User: What is the target, and where does the binder sit on it?

Expert: It is lipoxygenase homology domain-containing protein 1-like from the snail Physella acuta, possibly just one domain of it. The site is an aromatic-rich strand and its neighbouring loops. Every structure and binding outcome here comes from computation, and none is measured.

User: Here is the target sequence: MSITSFFGLLCALLLFQSGFAELMDYKIRVRTGTVKSAGTDASIFIIMHGNRGSTDRIPLRDPDGRRFERGSLDYFTGTTEFIGQLKSITIGHNNGGWQAGWFLEDVRIGLYQHNTFHQFAYYEYQINWNNWIAGDELDGTIVKTIPARYYVE

And the starting binder, an 80-residue minibinder: MKTKKVTEKTEEEGKAPDKDGNLVDATITIEKVKITMTDDDQPNVTVFIFGTVTKYTDKDGNVISIEYADEMLKEALKSQ

The two are predicted to dock like this:
């Protein structure tokens, strides 16, 4: 086996390993306001934008039809690609169903990064909005991007 | 504005490497901290940081080293 063939095999192995992304766990709590018609039957999603990247659209599923009602507090968990420090969120809905408007009071986002057996770090962002999620449609979807925190270098 | 609260503290005896890499006797202190951060320019957002800080001290009380769960926690704990 030549040195060139051996080096080529090593490079291919390194490229294969570089395809794995670091992951994070998330917890999302969404509070719908208490004003008249605050709730929605629309499909809701969130995108989390960090200094290391953004998530895909994360559907906030409502399988039993009881989420996002007036005054409700809804919880969602999952795992996604690590995005670093949270900078902003995009939250939106398809403006569908019988109650198309949605009054979002706040979002709490917890990001959990495992480190070692004795160490952990958990970051929680309380983001107050206290307003309707409304605006111009984008491909039939109402969206709003809400700043979460200034980026710290 | 930033505030820090130690929510849990444990101590145990063990070994720690000094700056030359030699293992010495050490008291190992593990603190769980909660940091609350706000910014007047972004009043609608509050950030909470929960994490561990591990401090190693020798028998004389000198700090051998401090380990932080990650760099963001370390930066948040810088004095201001």
């Amino acid at each position: 086996m030549s040195i060139t063939s051996f080096f080529g095999l090593l490079c291919a192995l390194l490229l294969f390993q570089s395809g794995f992304a670091e992951l994070m766990d998330y917890k999302i709590r969404v509070r719908t306001g208490t004003v008249k018609s605050a709730g929605t039957d629309a499909s809701i999603f969130i995108i989390m934008h960090g200094n290391r990247g953004s998530t895909d659209r994360i559907p906030l599923r409502d399988p039993d039809g009881r989420r996002f009602e007036r005054g409700s507090l809804d919880y969602f968990t999952g795992t996604t690609e690590f995005i670093g420090q949270l900078k902003s969120i995009t939250i939106g809905h398809n403006n569908g169903g019988w109650q198309a408007g949605w009054f979002l009071e706040d979002v709490r986002i917890g990001l959990y990064q495992h480190n070692t057996f004795h160490q952990f770090a958990y970051y929680e962002y309380q983001i107050n909005w206290n307003n309707w999620i409304a605006g111009d449609e984008l491909d039939g979807t109402i969206v709003k991007t809400i700043p979460a925190r200034y980026y710290v270098e | 504005m930033k505030t820090k609260k130690v929510t849990e503290k444990t101590e145990e005896e063990g070994k720690a490497p000094d700056k030359d890499g030699n293992l010495v006797d050490a008291t190992i202190t593990i603190e769980k901290v909660k940091i609350t951060m706000t910014d007047d320019d972004q009043p609608n957002v509050t950030v909470f940081i929960f994490g561990t800080v591990t401090k190693y001290t020798d028998k004389d009380g000198n700090v051998i080293s401090i380990e932080y769960a990650d760099e963001m926690l370390k930066e948040a704990l810088k004095s201001q």

How do they meet?

Expert: In the model, the binder's third strand pairs through backbone hydrogen bonds with the target stretch from F120 to N128. A binder loop and helix lie against the target's Y123. Each variant is compared with the working design, the best so far, which begins as this sequence.

User: Binder L73, in the helix, hydrogen-bonds through its backbone to the target's Y123. Does the L73E variant bind more tightly or more loosely?

Expert: Far more loosely, by prediction, and no reliable complex emerges. Glutamate could make the same backbone bond, so the cause may be a charge where the helix needs a nonpolar side chain.

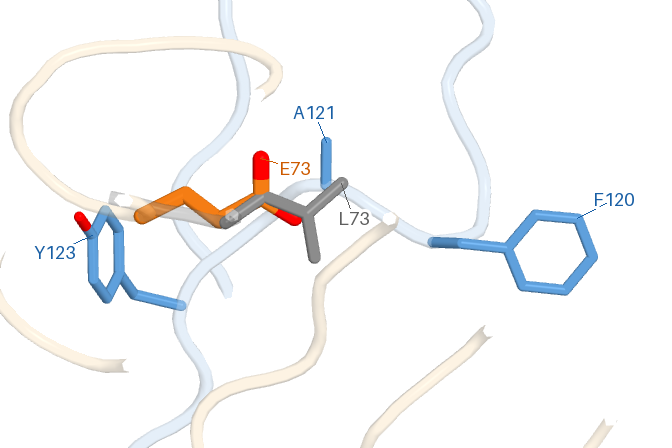
L73E near the target's F120, A121 and Y123, with the old side chain gray, the new one orange and target residues blue. The close-ups each come from a single predicted structure, whose polar contacts are dashed; the text goes by what most predictions agree on, which may be fewer bonds.

User: Binder loop residue D41 has no lasting target contact, while A69 rests against the target's Q119, F120 and A121. What happens to binding with D41G and A69L together?

Expert: It likely drops sharply, and the binder's placement becomes uncertain. Leucine may be too bulky for alanine's space, but glycine could also loosen its own loop.

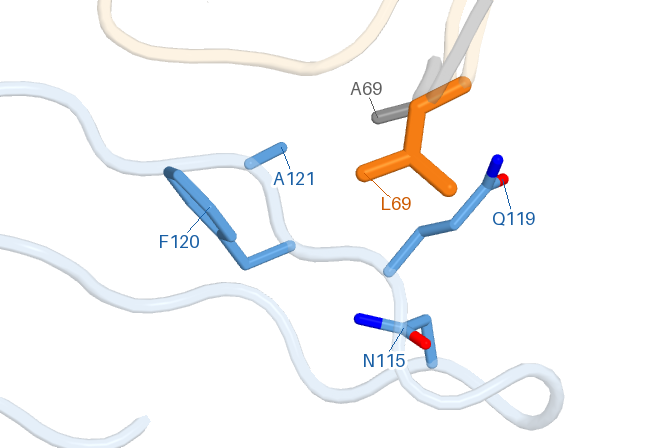
A69L beside the target's Q119, F120 and A121.

User: K32, in the binder's second strand, makes no consistent target contact. How would you characterise the impact of K32Y on the bound state?

Expert: The modelled bound state is destabilised. The binder adopts another pose, in which the tyrosine only grazes the target's I3. That contact does not explain the shift.

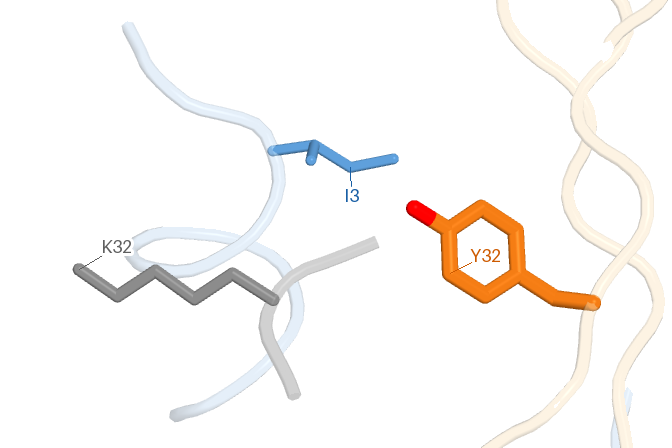
K32Y near the target's I3, with the old binder overlaid on the new pose.

User: Binder D70, in a loop, hydrogen-bonds to and lies against the target's Y123, while D41 has no regular partner. Will the target be bound less tightly after D41Y with D70E?

Expert: Yes, less tightly in the prediction, with no dependable pose. Glutamate's extra carbon may misplace the acid group, though the tyrosine could be responsible instead.

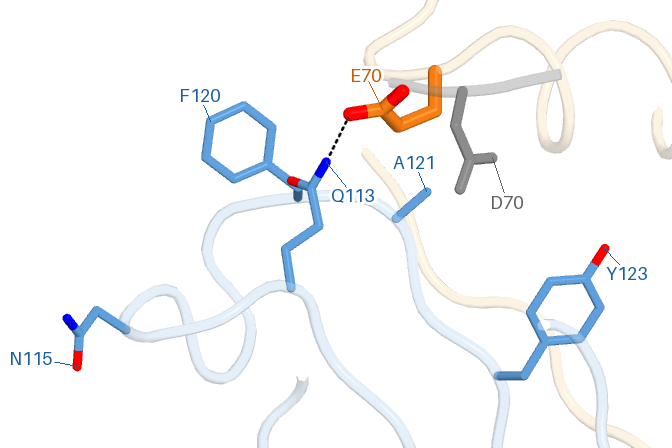
D70E near the target's F120, A121 and Y123.

User: Binder T52, in the pairing strand, hydrogen-bonds to the backbone of the target's F120. True or false: T52S changes binding very little.

Expert: False; predicted binding improves, and T52S enters the working design. Serine keeps those bonds and also nestles against F120, although binder D39 loses contact with the target's Y150. Dropping the methyl group may allow a closer fit while preserving the hydroxyl.

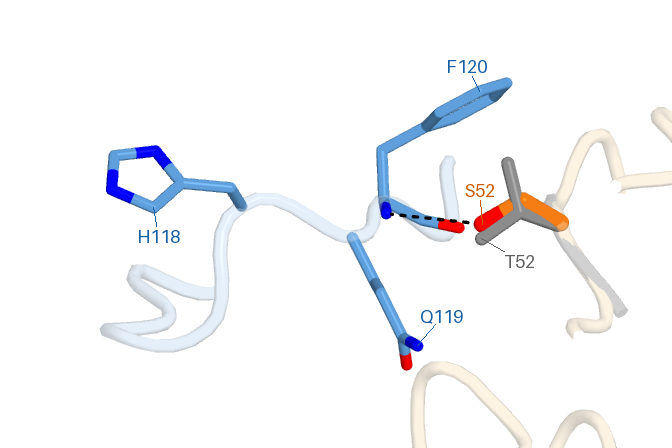
T52S beside the target's H118, Q119 and F120.

User: Y68, in the binder's fourth strand, only brushes the target's Q119. Determine whether binding rises after Y68S.

Expert: No, it is predicted to fall steeply, and no convincing complex forms. Such a light contact hardly explains this; perhaps the ring supports the binder's own fold.

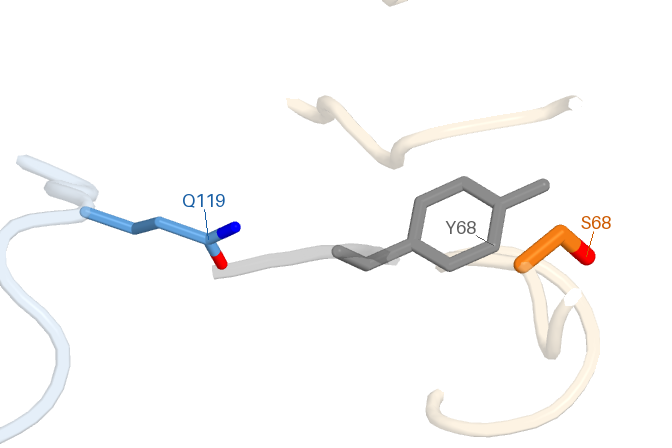
Y68S near the target's Q119, with the variant overlaid on the earlier pose.

User: Binder F48 and F50 pair by backbone with the target's E124 and Y122 respectively, and lean on those residues. Does F48L with F50L bind more tightly or more loosely than the working design?

Expert: Neither; it is expected to bind about as well, and is not carried forward. The leucines retain both the pairing and the packing, suggesting that neither position strictly needs a ring.

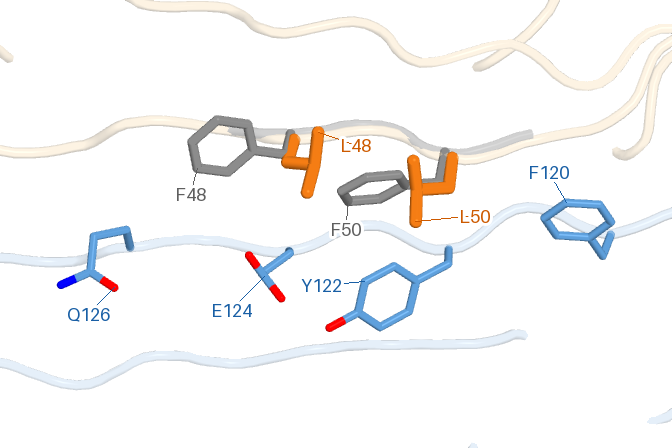
F48L and F50L opposite the target's F120, Y122, E124 and Q126.

User: Binder V45, early in the pairing strand, sits against the target's A148. What happens to binding in the V45I variant?

Expert: It likely goes down a long way, with no trustworthy pose. Isoleucine is just one carbon larger, so this spot may have little spare room.

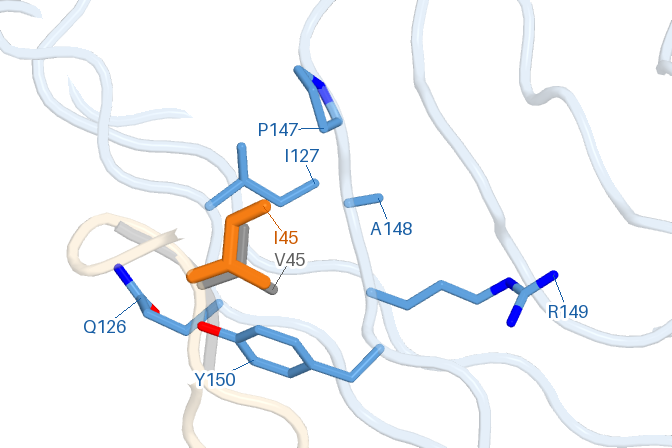
V45I among the target's I127, P147, A148 and Y150.

User: Binder I49, midway along that strand, presses on the target's Y123. How would you characterise the impact of I49R?

Expert: The bound state is strongly destabilised in the model, and the binder finds no clear position. A long, charged side chain probably suits this snug contact with an aromatic ring poorly.

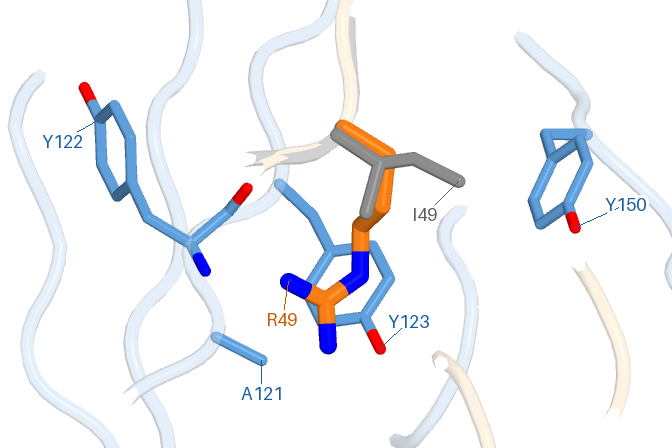
I49R near the target's A121, Y123 and Y150, with the variant overlaid on the earlier pose.

User: Binder F50 pairs with and covers the target's Y122, and A69 touches the target's Q119 through A121. Will the target be bound less tightly after F50I with A69L?

Expert: Yes, much less tightly by prediction, and the pose is unreliable. Both variants containing A69L fare badly, which hints at crowding, but neither tests it alone. Isoleucine's shape could also contribute.

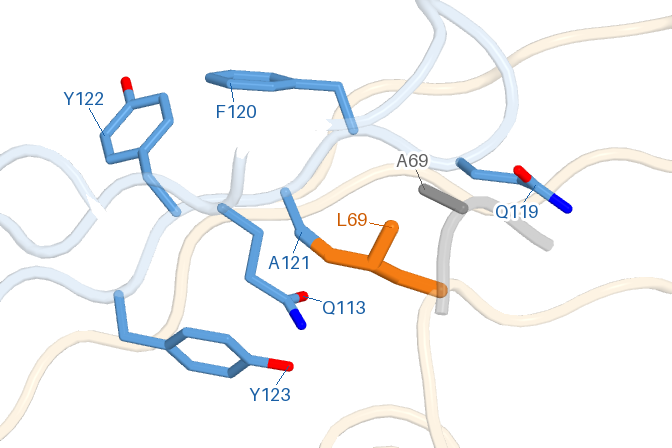
A69L near the target's Q119, F120, A121 and Y123.

User: Binder F48 pairs with the target's E124 and lays its ring against it. True or false: F48R changes binding very little.

Expert: False; computed binding improves, and F48R joins T52S in the working design. Arginine keeps the pairing and packing and adds a salt bridge to E124. That attraction apparently outweighs repulsion from the target's nearby R108.

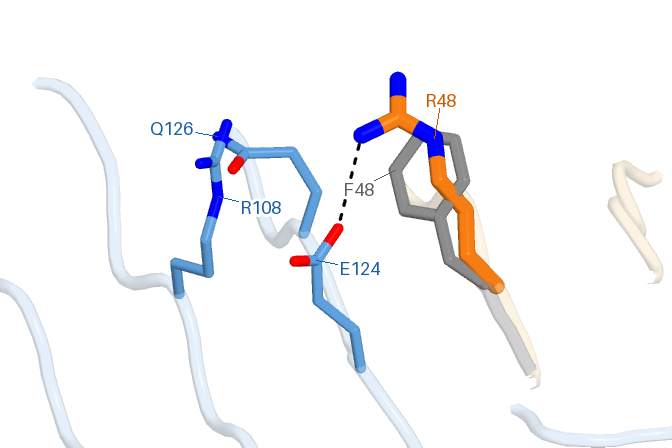
F48R beside the target's R108, E124 and Q126.

User: Binder loop residue Q42 now only skims the target's P147 and R149. Determine whether binding rises after Q42Y.

Expert: No, it stays about flat in the prediction, so glutamine remains. The tyrosine just grazes R149, while binder V47 gains contact with that residue. This position seems too peripheral for a ring to add much.

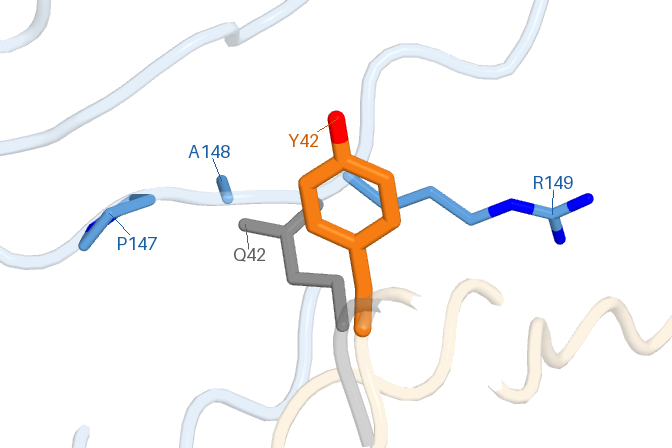
Q42Y near the target's P147, A148 and R149.

User: Binder F50 pairs with and rests on the target's Y122, and Y68 lightly meets the target's Q119. Does F50A with Y68D bind more tightly or more loosely?

Expert: Far more loosely, the model suggests, with no credible pose. Alanine offers Y122 little surface, but replacing Y68 with serine is already damaging alone, so either substitution might suffice.

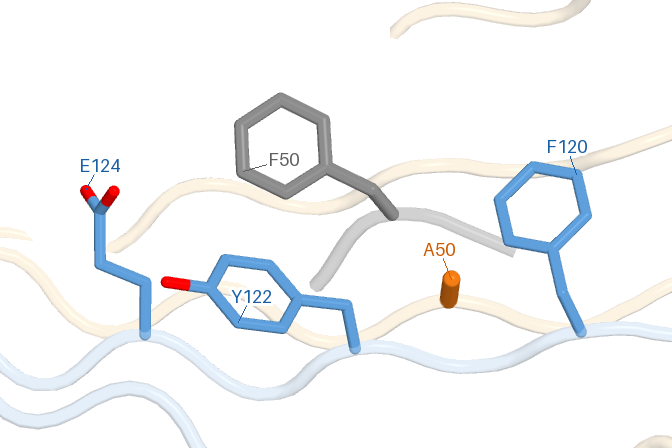
F50A opposite the target's F120, Y122 and E124, with the variant overlaid on the earlier pose.

User: T36, in the binder's second strand, has no sustained target contact, and A69 lies against the target's Q119, F120 and A121. What happens to binding with T36V and A69G?

Expert: It likely goes up substantially, and both substitutions enter the working design. V36 stays clear of the target, and G69 only brushes alanine's former partners. Elsewhere, binder E12 and T54 gain hydrogen bonds to the target's H118, and binder I30 settles against the target's F117. Glycine may let that loop approach more closely, consistent with the poor leucine variants, while valine may firm up its strand. Their shares cannot be separated.

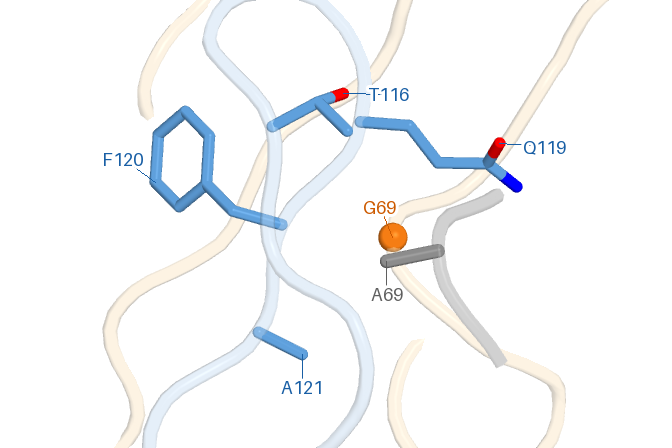
A69G beside the target's Q119, F120 and A121.

User: Binder R48 pairs with the target's E124 and forms a salt bridge to it, close to the target's R108. How would you characterise the impact of R48V?

Expert: The predicted bound state is greatly destabilised, leaving no well-defined pose. The salt bridge is lost, yet phenylalanine and leucine manage without one, so valine may also be too short to lie along E124.

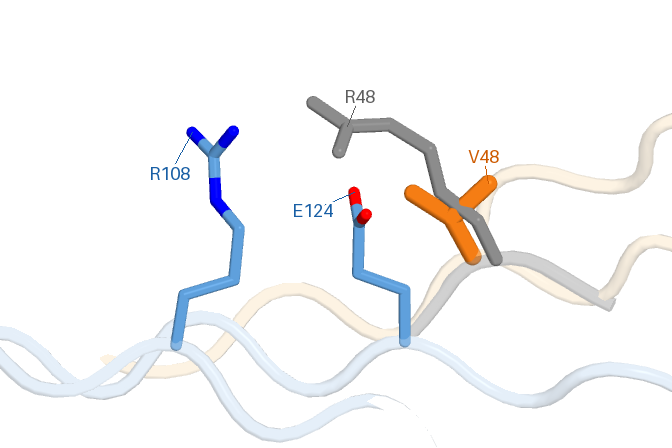
R48V near the target's R108 and E124.

User: E67, in the binder's fourth strand, makes only glancing contact with the target's Q119. Will the target be bound less tightly after E67N?

Expert: Yes, far less tightly in the model. Asparagine still grazes Q119, but binder E12 loses its bond to the target's H118, and binder I30 leaves F117 and H118. Binder V45 and L73 gain contacts with the target's I127 and A121 respectively, apparently without compensating. Glutamate may help position the binder indirectly, though the contacts do not show how.

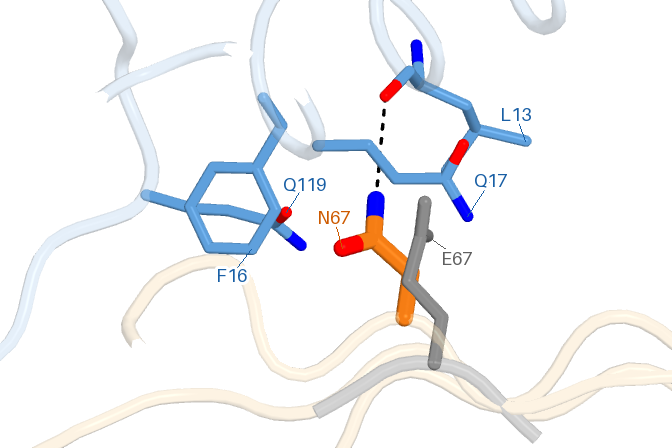
E67N near the target's L13, F16, Q17 and Q119, with the old binder overlaid on the new pose.

User: Binder E67 brushes the target's Q119, and D70 bonds to and touches the target's Y123. True or false: E67L with D70E changes binding very little.

Expert: False; predicted binding deteriorates severely, and the placement is uncertain. Either could be responsible: E67N alone does poorly, and so does the earlier pair containing D70E.

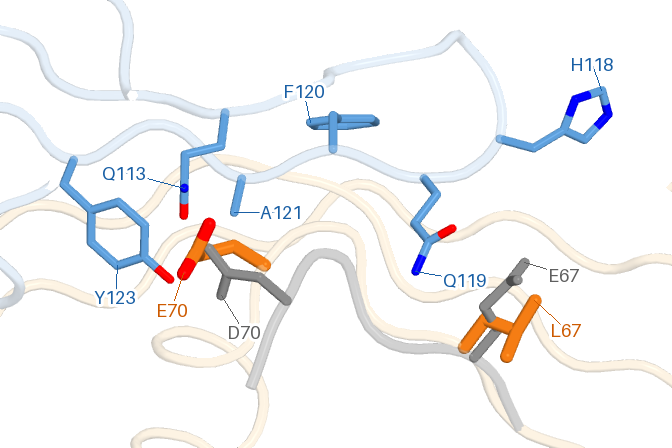
E67L and D70E near the target's H118, Q119 and Y123, with the variant overlaid on the earlier pose.

User: Binder F50 pairs with the target's Y122 and sits against it. Determine whether binding rises after F50V alone.

Expert: No, it is computed to fall sharply, without a dependable complex. With leucine tolerated, this position seems to need bulk farther from the backbone than valine provides. The poor alanine and isoleucine variants fit that reading, though each carries another substitution.

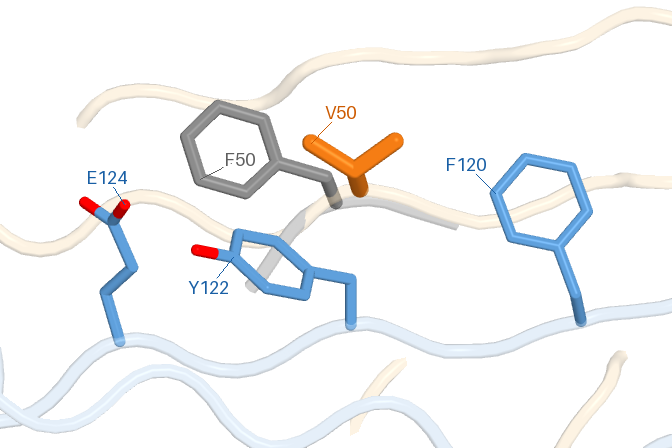
F50V opposite the target's F120, Y122 and E124.

User: Binder D70 hydrogen-bonds to the target's Y123, and M72, in the helix, fits against the target's F82, G84, Q85 and Y123. Does D70P with M72F bind more tightly or more loosely?

Expert: Much more loosely, by prediction, and no reliable pose appears. Proline removes the hydrogen-bonding acid group, and a rigid ring may not fit where flexible methionine does. Either could account for the loss.

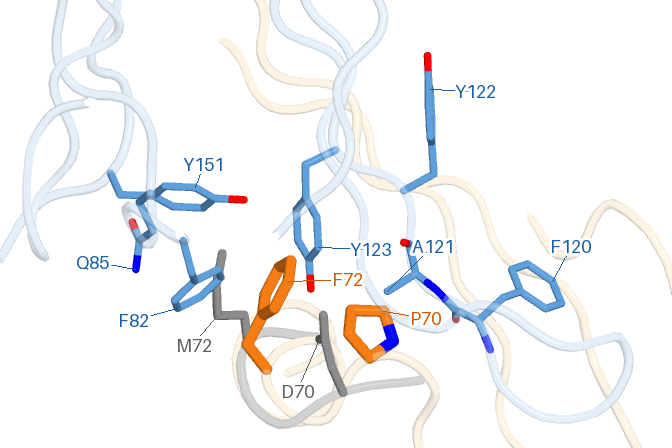
D70P and M72F near the target's F82, Q85, Y123 and Y151, with the variant overlaid on the earlier pose.

User: Which design comes out best overall?

Expert: The one carrying T36V, F48R, T52S and A69G. Its interface is modelled with confidence, and it is predicted to bind far better than the starting design.

Its sequence is: MKTKKVTEKTEEEGKAPDKDGNLVDATITIEKVKIVMTDDDQPNVTVRIFGSVTKYTDKDGNVISIEYGDEMLKEALKSQ

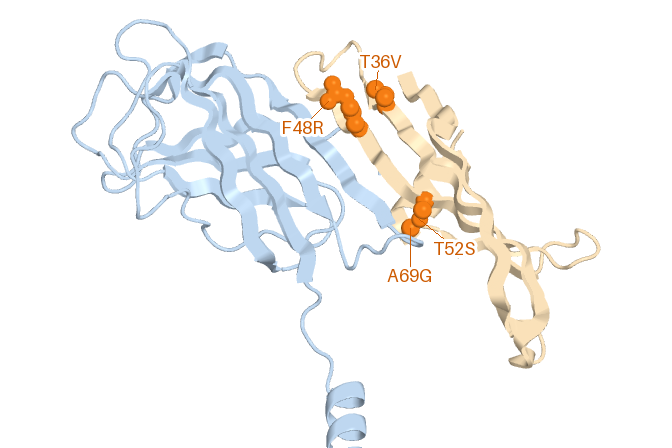
The whole final complex, with the target pale blue, the binder pale orange and side chains that differ from the start as orange spheres.

User: What does this target want from a binder?

Expert: The predictions favor a strand that pairs with the target from F120 to N128, through binder positions 44, 46, 48, 50 and 52. Along it, they favor valine at 45 against the target's A148, a nonpolar isoleucine at 49 against Y123, and arginine at 48 to meet E124. Position 50 suits phenylalanine, or apparently leucine, over Y122, and position 52 suits a small serine beside F120.

Around that strand, they favor glycine at binder position 69 together with valine at 36, which brings binder E12, I30 and T54 into contact with the target's F117 and H118. Binder D70, M72 and L73 gather around the target's Y123 and look worth keeping, although only L73 is tested alone.

They disfavor extra bulk at binder position 45 and probably 69, arginine at 49, glutamate at 73, and valine at 48 or 50. They also caution against replacing binder K32, E67 or Y68, where even a residue with little direct target contact can matter to the modelled complex.